The site on this YokE-like PH domain-containing protein, from an unclassified Enterococcus, posed a problem of mixed chemistry. Its loops presented hydrophobic side chains alongside polar backbone groups, while its strands carried tyrosine, lysine and arginine. A binder had to cover the greasy surfaces while compensating any polar groups that it removed from water.

The target sequence was: MFVLTKRGLQHLAAPYMTAGTAMAYGKWQSFNAPSSRCLLLLDDQCLQILSLNLFCTKVLYAQSIQLTALEEVRFKRHLSVATLHFTHGNQGYRFQLPLTILTLGNWQSVFFSRCDGLLG

The starting design, a 71-residue minibinder, was: QGPYDSQYQIILALLRAAKSLEEVELVRDNYEFEMGDEPERHPPGSPEYEELKRFAAHFARVLEEERREFQ

Modelled complex:
């Protein structure tokens, strides 16, 4: 996939989603992989991190973390991106998420609203 | 054509279809987020590196033209 589309990303995320799951695209800055591209999935119980390949055509690695296990959570909106930082298992996690992605409609903003409610 | 050409043409189409300065800047932000580091994933002088550097230079020129349309 060389341009992010709702259909393409929904296809990748489908095995991991439930009806209330919010999804956002971004980059996993604390993880050294062939691509830093990722999807974050958030529901009332868990944050899931799906590491994607370079062209966003497959999930390379998936991790699920209970929200109650996140420590030192910092979620901030900046001029063009939001940052999400937390600690889990003595490891630092850092993500950058665009505030808006033209081809994804309101996905990022819905996810950020959910972050405000669940992580704030 | 190279592996990034189709993606770049779609990004240019989005840039040229922008209806406000806000949309122009959104396309720029999305391009930089997605493609800003991509040349550095390739050896300098490789076909991929050269293609991506040409795209970055071209994008900068078209971006300036589109900005002027709304000022």
């Amino acid at each position: 996939m060389f341009v992010l589309t709702k259909r393409g990303l929904q296809h990748l995320a489908a095995p991991y989603m439930t009806a209330g799951t919010a999804m956002a695209y971004g980059k996993w800055q604390s993880f050294n992989a062939p691509s830093s591209r990722c999807l974050l999935l958030l529901d009332d119980q868990c944050l899931q991190i799906l590491s994607l390949n370079l062209f966003c055509t497959k999930v390379l690695y998936a991790q699920s973390i209970q929200l109650t296990a996140l420590e030192e959570v910092r979620f901030k909106r900046h001029l063009s991106v939001a940052t999400l930082h937390f600690t889990h298992g003595n490891q630092g996690y850092r993500f950058q998420l665009p505030l808006t992605i033209l081809t994804l409609g309101n996905w990022q903003s819905v996810f950020f609203s959910r972050c405000d409610g669940l992580l704030g | 054509q190279g592996p990034y050409d189709s993606q770049y043409q779609i990004i240019l189409a989005l840039l040229r279809a922008a209806k406000s300065l806000e949309e122009v800047e959104l396309v720029r932000d999305n391009y930089e987020f997605e493609m800003g580091d991509e040349p550095e994933r390739h050896p300098p002088g490789s076909p991929e590196y050269e293609e991506l550097k040409r795209f970055a230079a071209h994008f900068a020129r078209v971006l300036e033209e589109e900005r002027r349309e709304f000022q």

No binder described here was made or assayed; all structures and outcomes were computed. Initially, the binder's first helix lay against target F2, V3 and L102, while its second met the target's T100–L102 loop and the strands bearing Y25, K27 and R37. Each trial modified the working design, the best found up to that point.

According to the prediction, P3F made the binder no better or worse at holding the target. Neither side chain at this loop position made lasting target contact. Binder E34 lost a backbone hydrogen bond and E38 a salt bridge to target R37, without evident cost. The substitution was not kept.

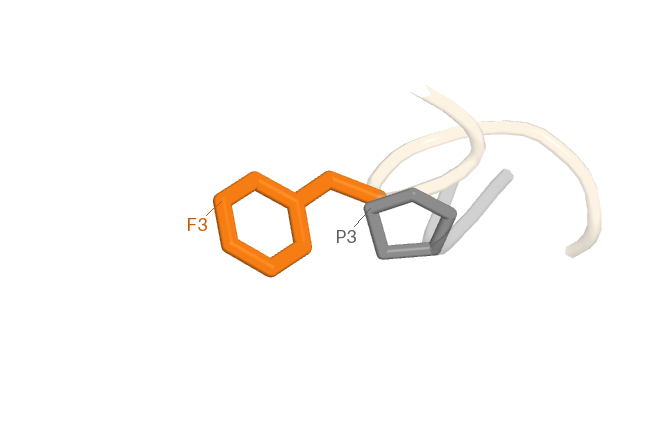
P3F, with the old side chain gray and the new one orange; target residues, otherwise blue, are too distant to appear. Only one of the repeated predictions is pictured each time, with dashes for its possible hydrogen bonds; some don't hold up in repeat predictions, and the text doesn't count them.

S6H/I10Y was predicted to improve binding, and the pair was carried forward. Binder Y10 kept the isoleucine's contact with target V3 and also reached T103, whereas H6 gave up the serine's marginal contact with target F2. The longer aromatic side chain was the likelier contributor, although the substitutions were not separated.

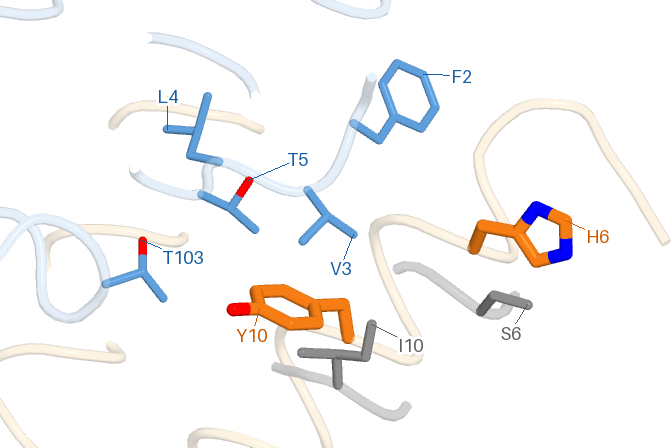
S6H/I10Y beside target F2, V3, L4 and T103.

Introduced into the working design, Q7M/Y10E was predicted to preserve binding. Binder M7 rested against target F2 as glutamine had, while E10 retained target V3 but lost T103. Opposing effects may have cancelled, and neither substitution was adopted.

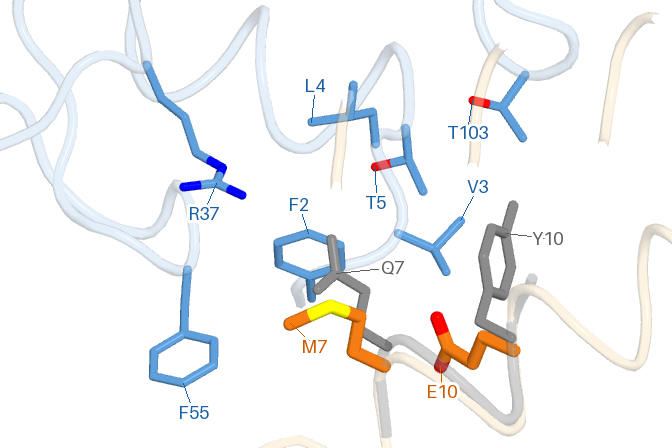
Q7M/Y10E near target F2, V3, F55 and T103.

Following V27F/E34A, the modelled complex showed severely impaired binding. The variant could not be placed reliably on the target. Binder V27 had only grazed target L102, but E34 had hydrogen-bonded to target Y25 and formed a salt bridge with R37. Removing that carboxylate was a plausible cause, though the bulkier F27 may have contributed.

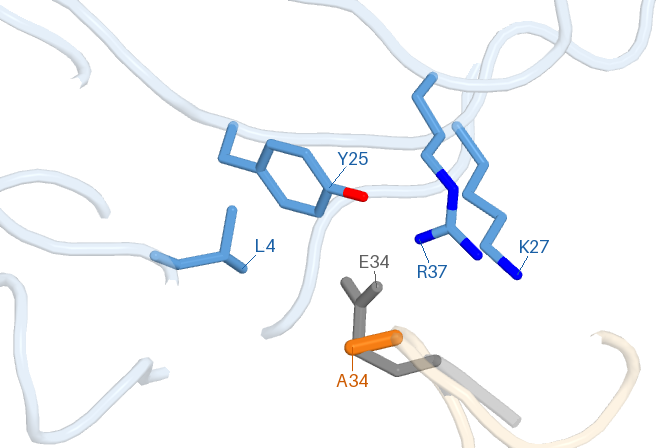
E34A with target L4, Y25, K27 and R37.

Next to the working design, the I11H variant was predicted to bind better, and it was retained. Binder I11 had made no persistent contact, and H11 only brushed target F2. The benefit appeared indirect: binder H6 and Y10 now packed against target F2, and binder Q7 gained a hydrogen bond to the backbone of target L54.

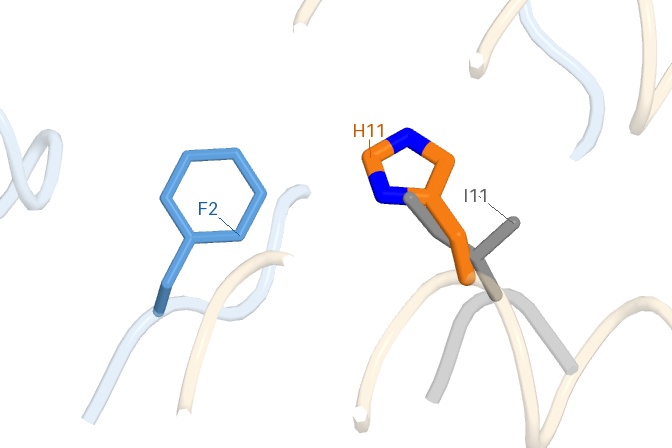
I11H beside target F2.

In the prediction, Y10G/L14F made the binder much worse at holding the target. By this stage, binder Y10 covered target F2, V3 and L4 and hydrogen-bonded to the L4 backbone and to T103. Glycine merely skimmed target M1 and F2, and may also have destabilized the helix. Binder F14 kept the leucine's contacts with target L102 and T103, pointing to position 10 as the likelier cause.

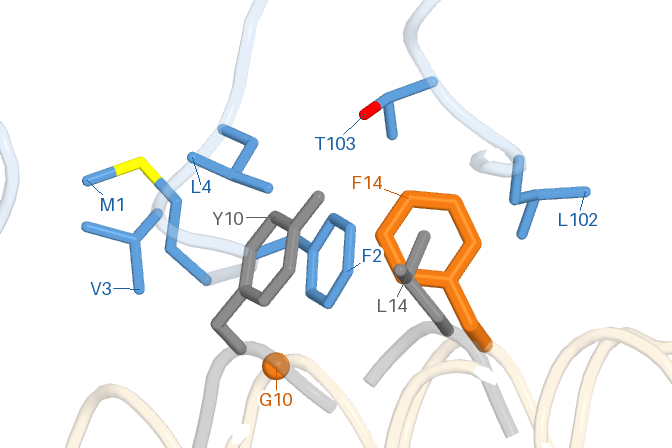
Y10G/L14F with target F2, V3, L4, L102 and T103.

Q7V/N30Y was expected to impair binding severely. The amide of binder N30 had hydrogen-bonded to the backbone of target T100 and L102. Tyrosine instead lay against target L4 and I101, and binder L14 and L26 lost contact with target L102, suggesting that the ring disturbed the fit of this loop. Binder V7 touched target F2 and F55 but could not hydrogen-bond to L54.

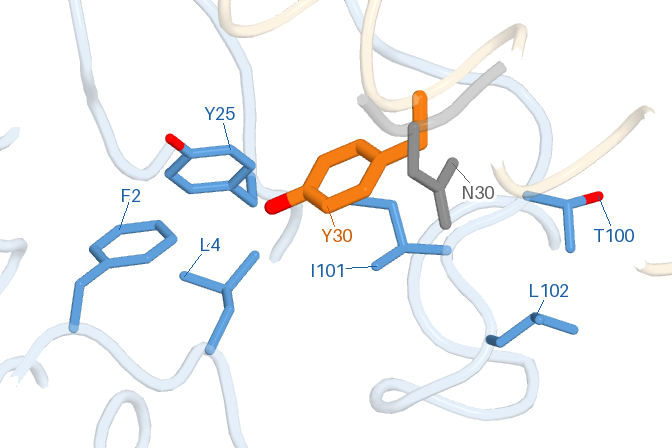
N30Y among target L4, T100, I101 and L102.

Built into the working design, Q7A/N30F greatly loosened predicted binding. Binder F30 likewise traded backbone hydrogen bonds for packing against target L4 and I101, while binder A7 kept only its contact with target F2. Hydrophobic contact seemed a poor replacement for pairing with the loop's peptide groups, although position 7 had again changed too.

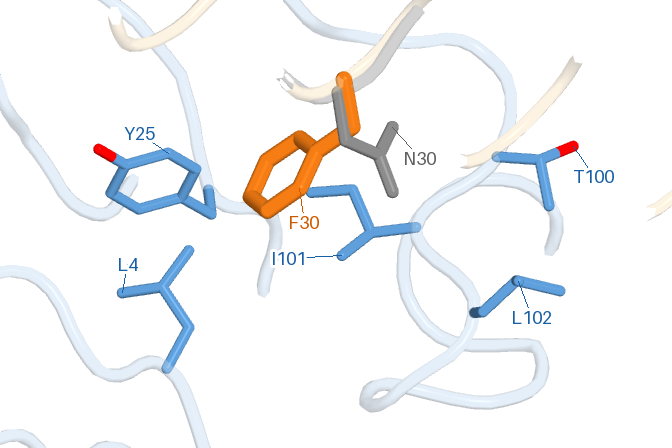
N30F among target L4, T100, I101 and L102.

After Y10K, the computed complex showed impaired binding. Binder K10 touched only target V3, giving up the packing against F2 and L4 and the hydrogen bonds to L4 and T103. New contacts from binder R41 to target P34 and S35 did not compensate. This single substitution suggested that the tyrosine's broad ring and hydroxyl suited the surface better than a flexible, charged chain.

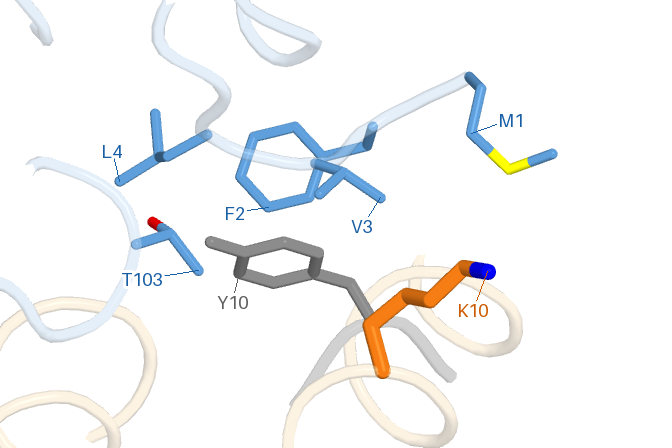
Y10K with target F2, V3, L4 and T103.

Compared with the working design, the E38T/R41P variant was expected to bind far worse. No dependable bound arrangement emerged. Binder E38 had formed a salt bridge with target R37, while binder R41 had lightly touched target A33–S36. Either the lost charge pair or a helix-breaking proline could have been responsible.

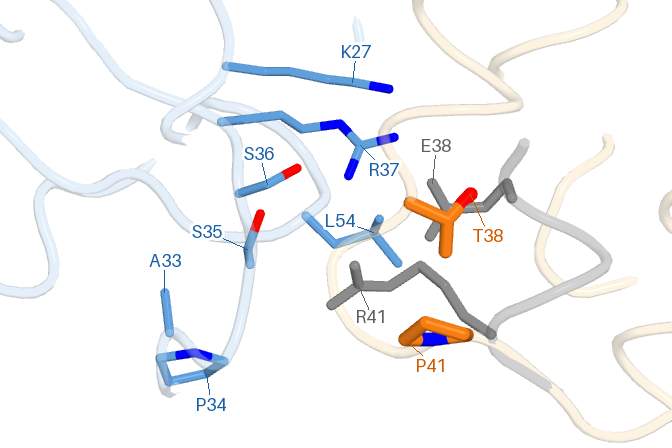
E38T/R41P laid onto the earlier design's pose, near target P34, S35 and R37.

According to the prediction, E34R/R41Y left the binder far less able to hold the target. Its position in the complex became uncertain. Binder E34 had engaged target Y25, K27 and R37, so arginine there would probably have met like-charge repulsion. The effect of R41Y could not be distinguished.

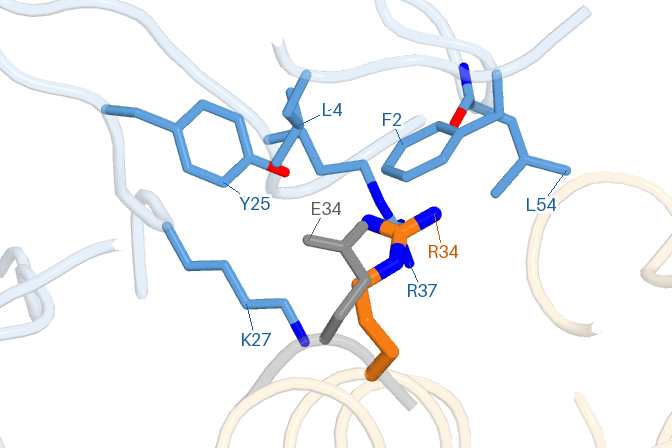
E34R laid onto the earlier design's pose, near target Y25, K27 and R37.

E23M made no appreciable difference to predicted binding and was not adopted. Glutamate and methionine both lay against target L102, suggesting that this contact relied on side-chain reach more than on charge.

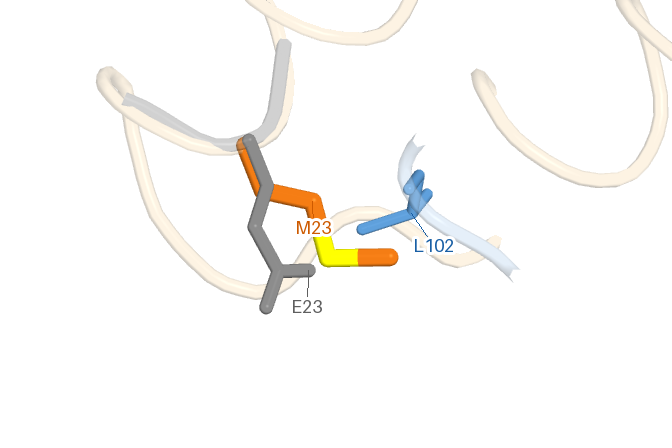
E23M beside target L102.

Placed in the working design, H6I loosened predicted binding. Binder H6 had contacted target M1 and F2, whereas isoleucine kept only F2, and binder P3 gained contact with target F55. These small shifts did not clearly explain the decline.

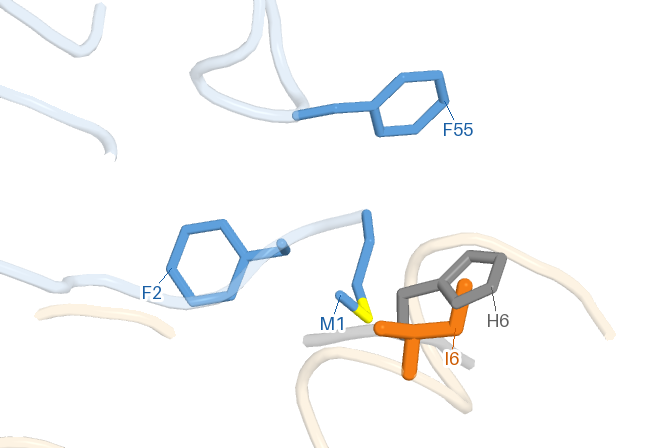
H6I with target M1, F2 and F55.

Following Y10W/L26V, the modelled complex showed weaker binding. Binder W10 covered target F2, V3, L4 and T103 but lacked the tyrosine's hydrogen bonds, and binder Y4, H6 and Q7 also lost contacts. The smaller V26 still met target T100 and L102. Aromatic bulk alone therefore seemed insufficient at position 10, although V26 may have shared the cost.

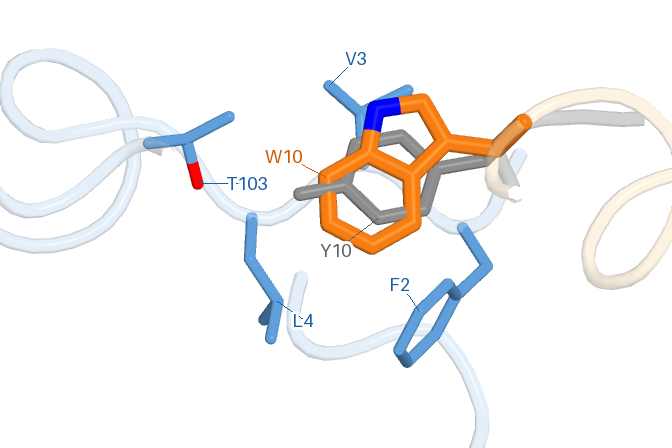
Y10W with target F2, V3, L4 and T103.

Relative to the working design, the E34Q variant was predicted to bind far worse. It could not be positioned on the target with confidence. Glutamine has nearly the shape of glutamate and can still hydrogen-bond, but cannot form the salt bridge with target R37. This isolated change gave the clearest indication that binder position 34 needed its negative charge.

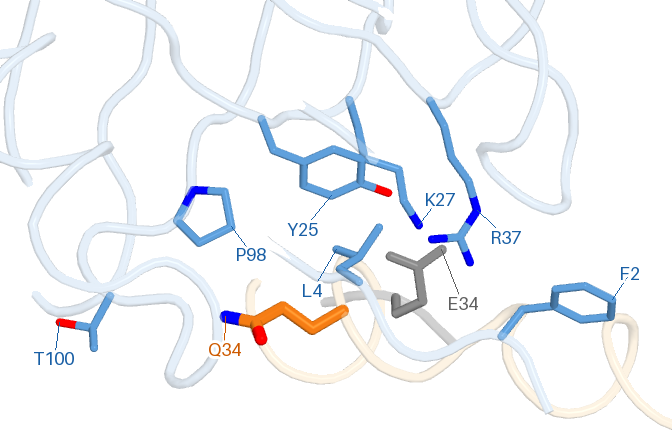
E34Q with target F2, Y25, K27 and R37.

By the prediction, H6G/Q7M made the binder better at holding the target, and both substitutions entered the working design. Binder M7 kept contact with target F2 and replaced the hydrogen bond to L54 with packing, while G6 only grazed target M1 and F2. Binder E34 also gained packing against target Y25. Flexible, nonpolar methionine plausibly suited the target's F2 and L54 surface, but its contribution was not isolated.

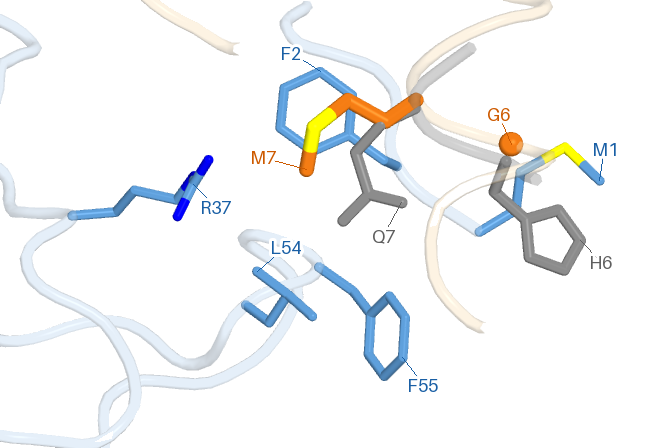
H6G/Q7M with target M1, F2, L54 and F55.

N30L/E34F was predicted to cause a large loss of binding. Binder L30 touched target I101 without the asparagine's backbone hydrogen bonds, and binder L14 lost target L102 and T103. Binder F34 lay against target F2, L4, Y25 and R37 but made none of the glutamate's polar interactions. The pair apparently covered polar groups without satisfying them.

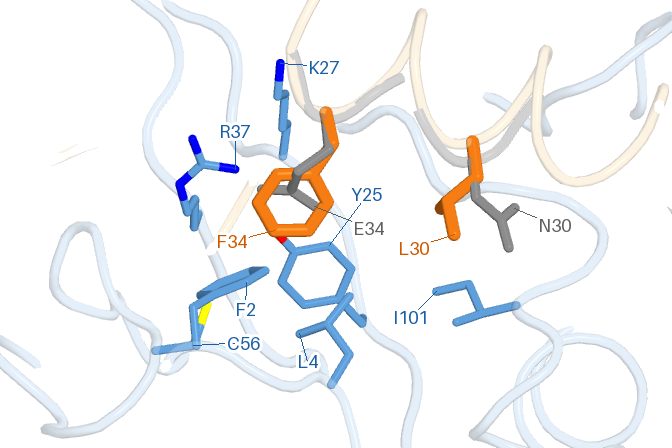
N30L/E34F with target F2, L4, Y25, R37 and I101.

Added to the working design, E23D/L26I was predicted to loosen binding. The shorter binder D23 scarcely reached target L102, while I26 kept the leucine's contacts with target T100 and L102. Reduced coverage of L102 would fit the earlier tolerance of methionine at binder position 23, though the altered branching at position 26 may also have mattered.

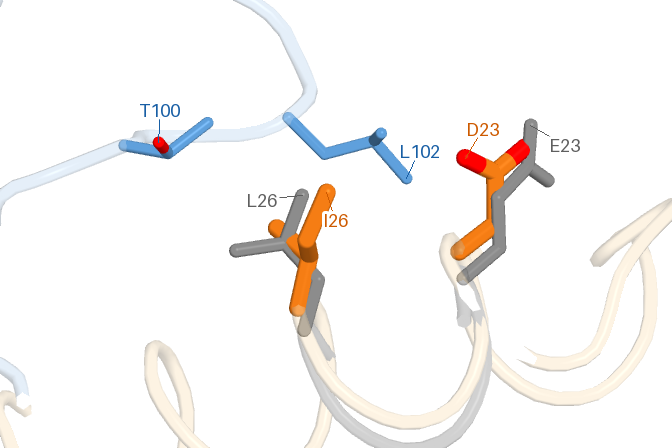
E23D/L26I beside target T100 and L102.

Against the working design, the M7I/Y10V variant was computed to bind worse. Binder I7 retained contact with target F2 and L54, but V10 reached only target F2 and lost the tyrosine's hydrogen bonds. The shortened side chain at position 10 was the more apparent cause.

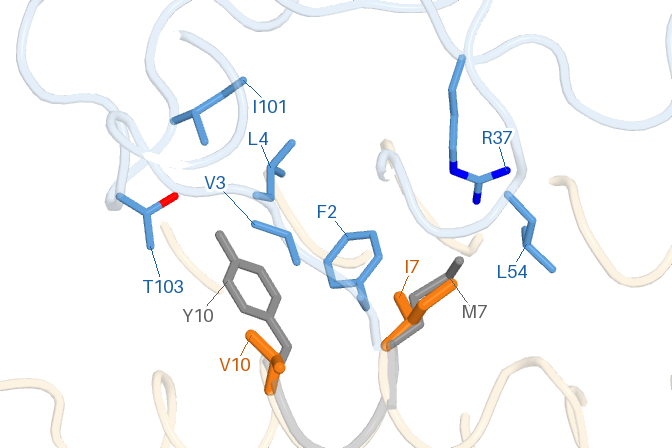
M7I/Y10V with target F2, V3, L4, L54 and T103.

The best design overall emerged from the H6G/Q7M trial and carried S6G/Q7M/I10Y/I11H relative to the start. It was predicted to bind far better than the starting design, with a confidently modelled interface.

Its sequence was: QGPYDGMYQYHLALLRAAKSLEEVELVRDNYEFEMGDEPERHPPGSPEYEELKRFAAHFARVLEEERREFQ

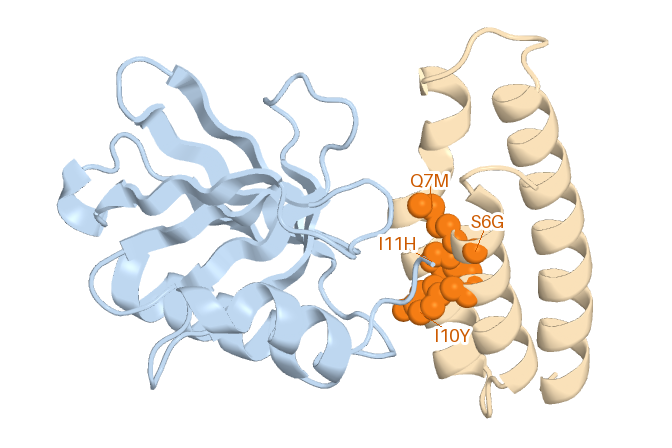
The final complex, with the target pale blue, the binder pale orange and side chains that differ from the start as orange spheres.

Taken together, the predictions favored retaining the polar anchors of the binder's second helix. These were a glutamate at position 34, facing target Y25, K27 and R37, and an asparagine at position 30, pairing with the backbone of target T100 and L102, although N30 was never changed alone. Binder D37 and E38 formed salt bridges with target K27 and R37, respectively, and binder F33 lay across target G26, K27, V81, Q96 and P98; positions 33 and 37 were never varied.

On the first helix, the predictions favored tyrosine at position 10, which combined packing with hydrogen bonding, histidine at 11, and methionine at 7 together with glycine at 6. Replacing Y10 was tolerated only in Q7M/Y10E, before H11 was present. Around target L102, the best design kept leucines at binder positions 14 and 26 and a long side chain at 23. The predictions disfavored neutral or positive residues at binder position 34 and isoleucine at 6, as well as combinations that put hydrophobic residues at 30, shrank the side chain at 10, or removed the acid at 38 while placing proline at 41.